# Side-chain swaps in a nanobody designed against a Rhodothermales PqqD family protein

The starting design was a nanobody modelled against a PqqD family protein from Rhodothermales.

Target sequence: MPTTLPPDTPLRRSDRAMHADVNGTAVMLDVEGGQYYGLNEVGTHIWGLLDAPATPAEIAADLPRHFAVEPAEAEAATWAFLADLLDRGMIEPA

Starting nanobody: QVQLQESGGGLVQPGGSLRLSCAASGSSVSFYPMGWYRQAPGKQRELVAAISSVGDTNYADSVKGRFTISRDNAKNTVYLQMNSLKPEDTAVYYCTASGPFINIQYWGQGTQVTVSS

Here is the predicted structure of the unmutated complex.
Amino acid sequence: MPTTLPPDTPLRRSDRAMHADVNGTAVMLDVEGGQYYGLNEVGTHIWGLLDAPATPAEIAADLPRHFAVEPAEAEAATWAFLADLLDRGMIEPA
Amino acid sequence: QVQLQESGGGLVQPGGSLRLSCAASGSSVSFYPMGWYRQAPGKQRELVAAISSVGDTNYADSVKGRFTISRDNAKNTVYLQMNSLKPEDTAVYYCTASGPFINIQYWGQGTQVTVSS
């Protein structure tokens, strides 16, 4: 069975994730793994939305309001991005 | 998690053609920037071709006009068509996908291409 991220499950930033803003983009530290990740403009925006719990569906719906992106493209990229962060412990179910 | 598997490498004569395939699982290739890198023995890995999530392509100068990157979303596969092959194209070729919005890189295990007379 393929694993999917439930569209209505709120997600939040993990307490174990640290970040810094560098010239309008976020750089994240995975404290447990010791890895740095750079977010681009869109990733930084999504990370900002997660200052409070948000669902994958809410995040995907927000992107076309701020960026020139097709809604279906935004949805798929959002799911991939959130899954990447979840797999690395940067976000968690709220 | 995106997992990538290359195929289609082999031995080919100079001037010949070869098509590499990169089958993906765990997610759709249509939403990832995808690319091919190559590494010859004793050399650094170098970008060969890239295709963005919206279909824009980019090529190394050494392969422009000879190589074509493409994507087949129905098969969840990325291709590299290599024409007019030269001995200097000999390398292990790696498929790659970039995480959207974040600097995470996924890599295949590589497929060998050998161009020899």

Numbering is sequential along each chain rather than by an antibody scheme. All structures and outcomes were computed, and none was confirmed by experiment.

The nanobody's CDR3 loop lay along a target strand and loop, hydrogen-bonding to the backbone of G38 and N40 and extending side chains toward the neighbouring helices. CDR1 and CDR2 rested against the helical stretch from target E73 to A80. Every swap was made in the binder, starting from the best design so far, called the parent.

## 1. F101N and I104L

The binder with F101N and I104L was predicted to be weaker than the parent and could not be placed reliably. In CDR3, F101 had occupied a hydrophobic pocket lined by target V42, I46, L63 and F81, while I104 lay against target Y37 and R88. A polar asparagine probably suited that pocket poorly, although the swaps were not separated.

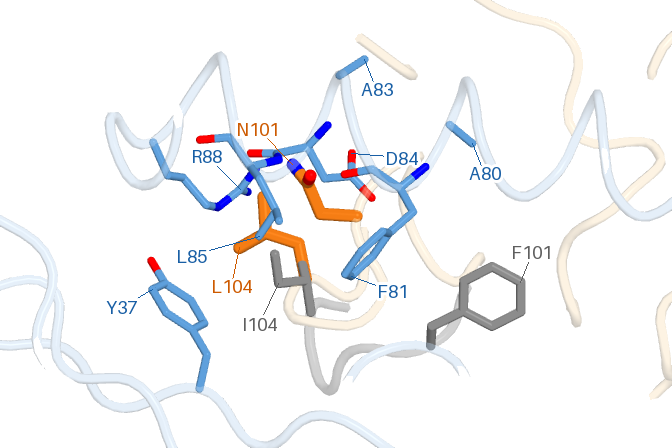
F101N and I104L overlaid on the parent's pose near target Y37, F81 and R88, with old side chains gray, new ones orange and target residues blue. Only one of the repeated predictions is pictured each time, with dashes for its possible hydrogen bonds; a bond that most other predictions lack is treated as absent in the text.

## 2. P100W and Y106F

Predicted affinity fell with P100W and Y106F, and the model settled on no dependable arrangement. In CDR3, P100 had sat against target A77 and A80, where tryptophan may have been too bulky. Phenylalanine lacked the hydroxyl through which Y106 bonded to target D84. Either change could have been responsible.

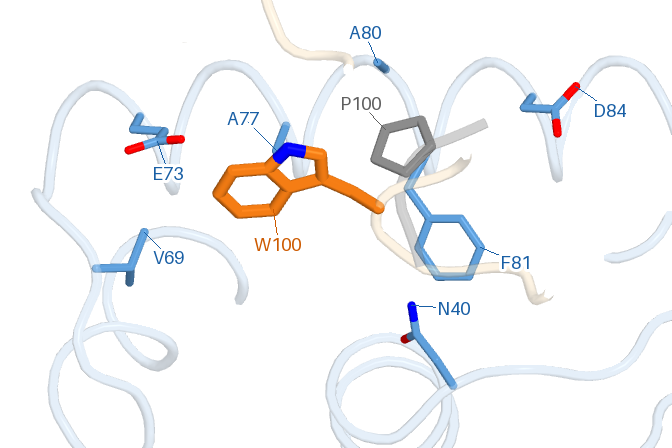
P100W beside target N40, A77, A80 and F81.

## 3. G99N

In the presence of G99N, modelled binding appeared greatly enhanced. This CDR3 glycine had only grazed target D84, whereas asparagine hydrogen-bonded to both D84 and the backbone of target A80, plausibly anchoring the loop to the helix. Binder P100 lost contact with A80 but gained a backbone hydrogen bond to target N40, and binder V54 and I104 reached target A72 and D84, respectively. This variant became the parent.

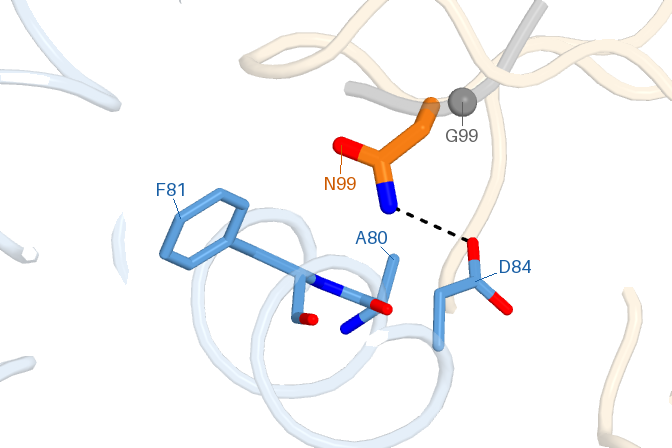
G99N with target A80, F81 and D84.

## 4. Y32M and N99P

Next to the parent, the Y32M/N99P variant was predicted to bind far worse, and its position on the target was uncertain. Y32 in CDR1 and N99 in CDR3 had each contacted target A80 and hydrogen-bonded to target D84. Neither methionine nor proline could supply such a bond, which may explain their joint cost.

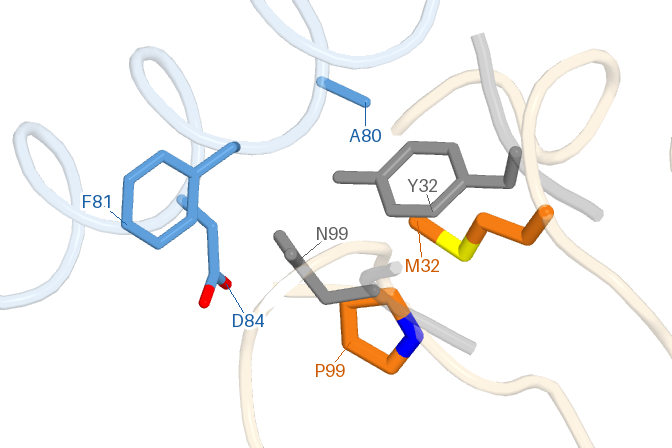
Y32M and N99P near target A80, F81 and D84.

## 5. G26I and F31V

The binder carrying G26I and F31V was a much weaker predicted partner, with no trustworthy placement. In CDR1, G26 had brushed target P2, and F31 now lay against target W79 and A80. Valine may have been too short to cover that surface, or isoleucine may have strained a backbone shape available to glycine.

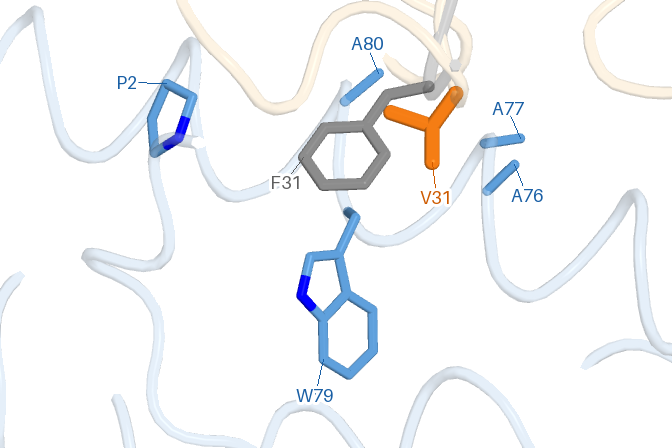
F31V overlaid on the parent's pose near target A76, W79 and A80.

## 6. S27N

Predicted affinity stayed about level with S27N. This CDR1 serine had lightly touched target P2, and asparagine added only glancing contacts with target T3 and A83. Binder Q1 and S28 also met target R88 and P2, respectively, but these peripheral additions apparently contributed little. The parent was kept.

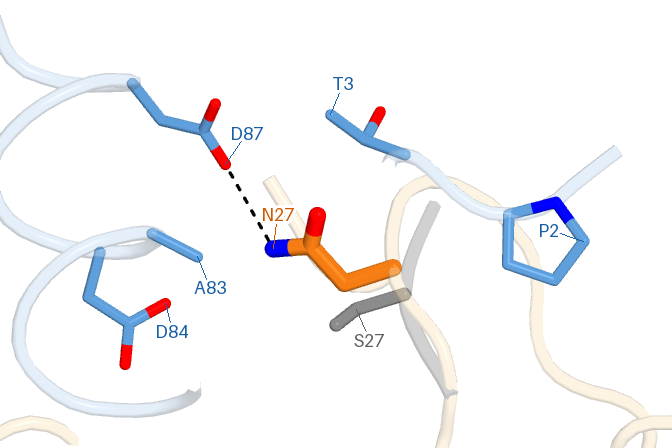
S27N beside target P2, T3 and A83.

## 7. N99P and F101Y

With N99P and F101Y present, modelled binding appeared greatly diminished. Proline lost the hydrogen bonds of N99 to target A80 and D84. Y101 kept the pocket contacts and added target T78, but brought a hydroxyl into largely nonpolar surroundings. Binder P100 regained target A80, while V54 left target A72 and E73 and Q1 lost its bond to target D87. Both variants containing N99P fared badly, casting suspicion on it without isolating it.

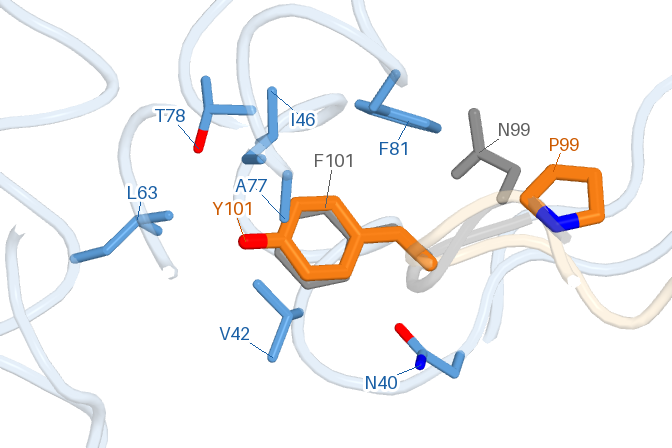
F101Y and N99P with target V42, I46, L63, T78 and F81.

## 8. Y106D

Compared with the parent, the Y106D variant was expected to bind far worse and yielded no reliable complex. Y106, at the end of CDR3, had rested against target D84 and hydrogen-bonded to it and to target R88. Aspartate removed the ring, shortened the reach and probably introduced repulsion from D84.

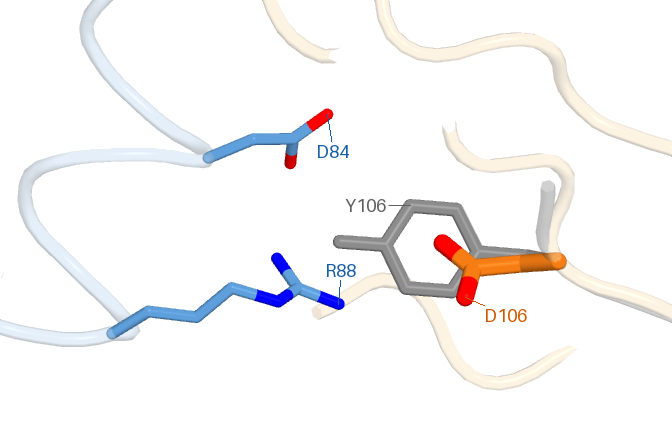
Y106D overlaid on the parent's pose beside target D84 and R88.

## 9. S28T

The binder with S28T was comparable to the parent in predicted strength. This CDR1 serine had only skimmed target P2, and threonine made no consistent contact, suggesting that the position mattered little to the interface. The swap was not retained.

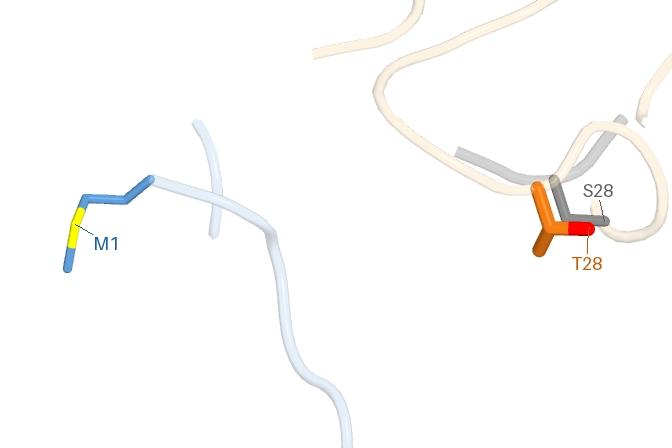
S28T near target M1.

## 10. Y106S

Predicted affinity dropped sharply with Y106S, and the binding geometry was left unresolved. Serine kept a hydroxyl and added no charge, but was probably too short to reach target D84 and R88. Charge repulsion was therefore not needed for a large loss here, which pointed to the tyrosine's length and ring.

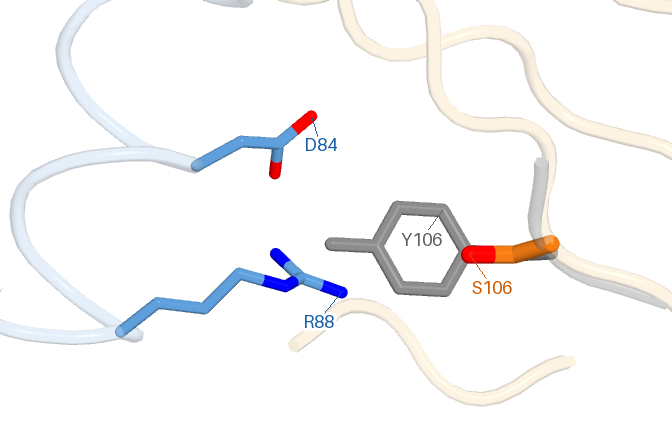
Y106S overlaid on the parent's pose beside target D84 and R88.

## 11. F31Y and I102L

In the presence of F31Y and I102L, modelled binding appeared essentially unaffected. Y31 preserved the CDR1 contacts with target W79 and A80. In CDR3, L102 still met target L39 and F81 but exchanged target Y37 for L85, and binder I104 lost contact with target D84. Neither swap was carried forward.

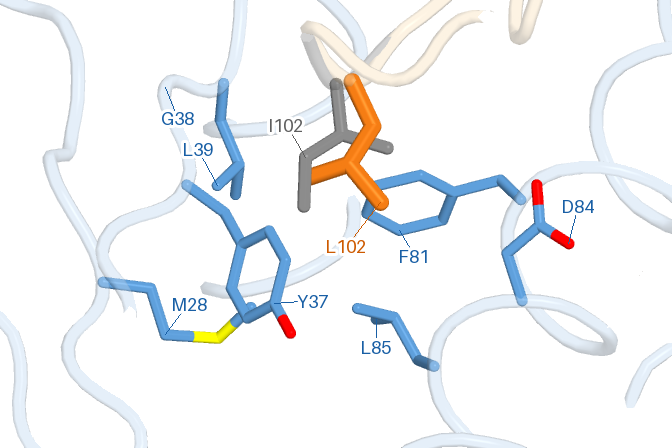
I102L among target Y37, L39, F81 and L85.

## 12. I102L

Next to the parent, the variant with I102L alone was predicted to bind far worse. Leucine again traded target Y37 for L85, and binder I104 again left target D84. Isoleucine's branching close to the backbone may have better suited pairing with the target strand. The preceding variant suggested that F31Y could offset this loss, although the contacts did not show how.

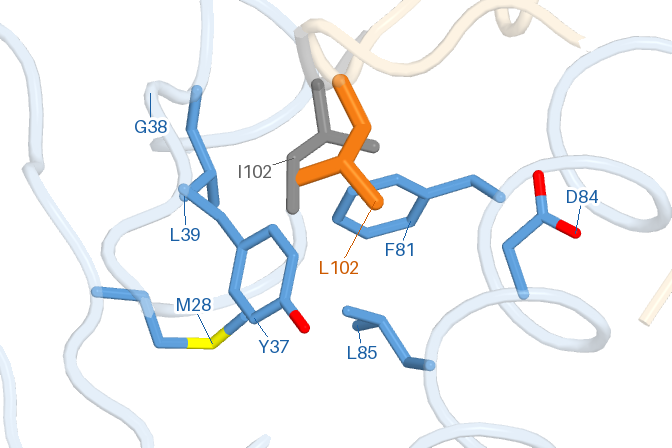
I102L with target Y37, L39, F81 and L85.

## 13. F101L

The binder with F101L was predicted to be stronger than the parent. Leucine kept the backbone hydrogen bond to target N40 and the contacts with target V42, G43, A77 and F81, but no longer reached I46 or L63. The contacts did not explain the gain, though a smaller nonpolar side chain may have fitted with less strain. This variant became the parent.

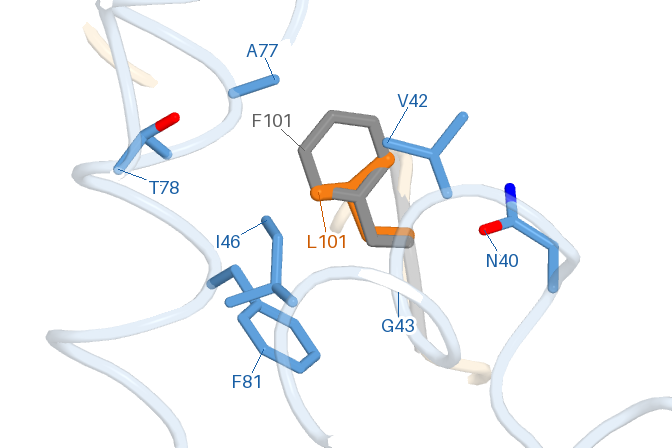
F101L among target V42, G43, I46, A77 and F81.

## 14. N103G

Predicted affinity fell steeply with N103G, and no convincing docked arrangement emerged. N103 in CDR3 had lain against target Y37 and bonded to the backbone of target G38 through both its own backbone and its side chain. Glycine removed the side-chain interactions and may have loosened the strand pairing.

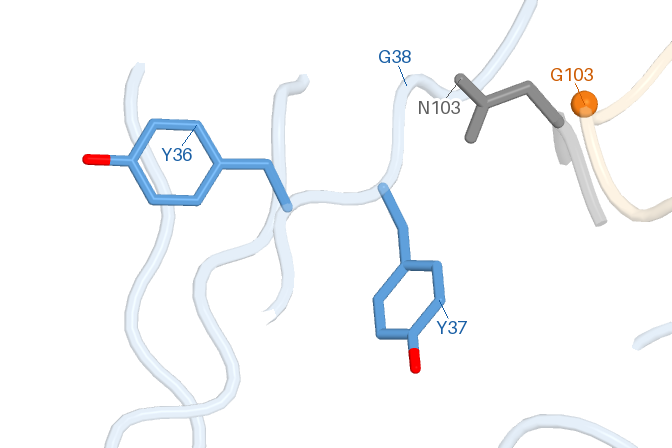
N103G overlaid on the parent's pose beside target Y36, Y37 and G38.

## 15. F31W and D56R

With F31W and D56R present, modelled binding appeared enhanced. In CDR1, the larger W31 ring kept target W79 and A80 and extended to A83. In CDR2, D56 had made no lasting contact, whereas arginine formed salt bridges with target E70 and E73, complementing that acidic patch. Either swap could have contributed, and both passed into the new parent.

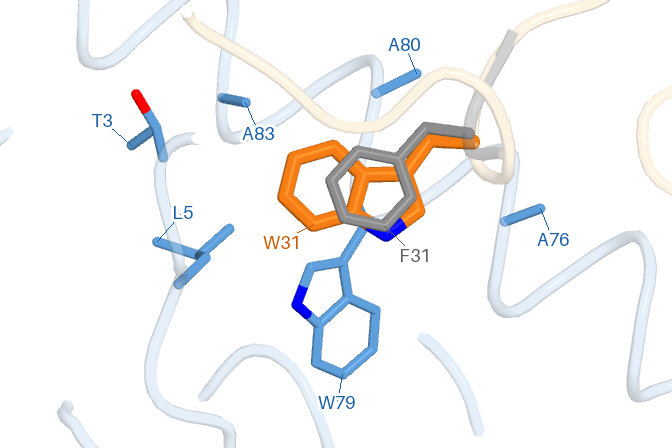
F31W beside target W79, A80 and A83.

## 16. W31Y

Relative to the parent, the W31Y variant was predicted to bind about equally well. Tyrosine retained target W79 and A80 but lost A83, so that extra contact seemed dispensable. This hinted that R56 had driven the previous gain, although tyrosine and tryptophan might both have improved on phenylalanine. W31 was kept.

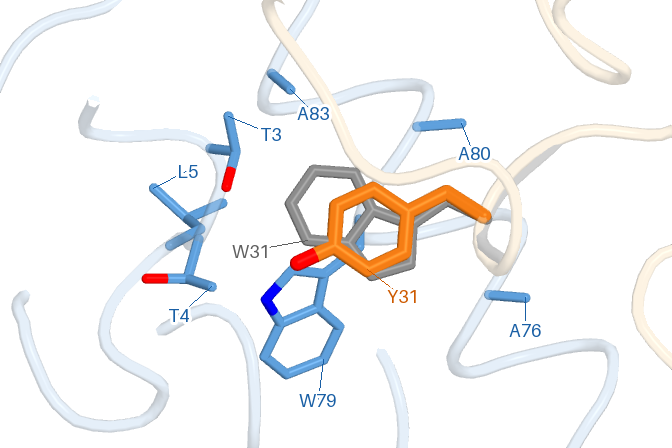
W31Y beside target W79, A80 and A83.

## 17. S27G and Y106K

The binder with S27G and Y106K was weaker than the parent in prediction. G27 kept the faint CDR1 contacts with target P2 and T3. K106 formed a salt bridge with target D84 but lost tyrosine's ring contact and its hydrogen bond to target R88, and binder I104 moved off D84. Y106K was the likelier cause, though it was not tested alone.

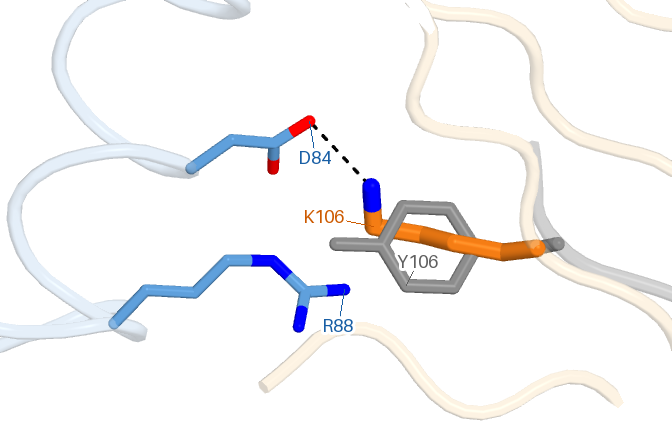
Y106K with target D84 and R88.

## The resulting design and the target's preferences

The best design carried F31W, D56R, G99N and F101L. It was predicted to bind far better than the start, with a confidently modelled interface.

Final nanobody: QVQLQESGGGLVQPGGSLRLSCAASGSSVSWYPMGWYRQAPGKQRELVAAISSVGRTNYADSVKGRFTISRDNAKNTVYLQMNSLKPEDTAVYYCTASNPLINIQYWGQGTQVTVSS

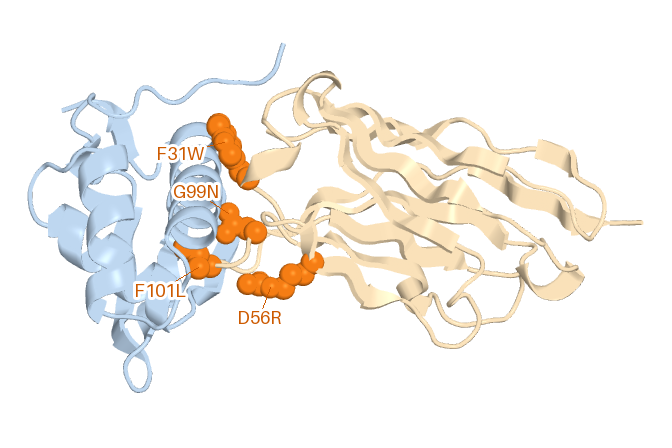
The final complex, with the target pale blue, the binder pale orange and side chains that differ from the start shown as orange spheres.

The predictions favored a CDR3 that hydrogen-bonded to the target backbone at G38 and N40, with asparagine at binder position 103 reinforcing the pairing. Leucine was preferred to phenylalanine at 101, facing target V42, A77 and F81, and isoleucine was the safer choice at 102, against target Y37, L39 and F81. Binder P100 and I104 completed this surface but were never varied alone.

Target D84 was the polar focus, engaged by binder Y32, N99 and Y106. Asparagine at 99 gave the clearest gain, and no variant replacing the tyrosine at 106 matched its parent. Around this core, the predictions favored an aromatic residue at binder position 31, over target W79 and A80, together with arginine at 56, opposite target E70 and E73. The small polar swaps at binder positions 27 and 28 made little difference.

The predictions argued against short side chains at binder position 106, glycine at 103 and I102L on its own. Proline at 99, asparagine at 101, tryptophan at 100 and valine at 31 were also suspect, although each was seen only alongside another swap.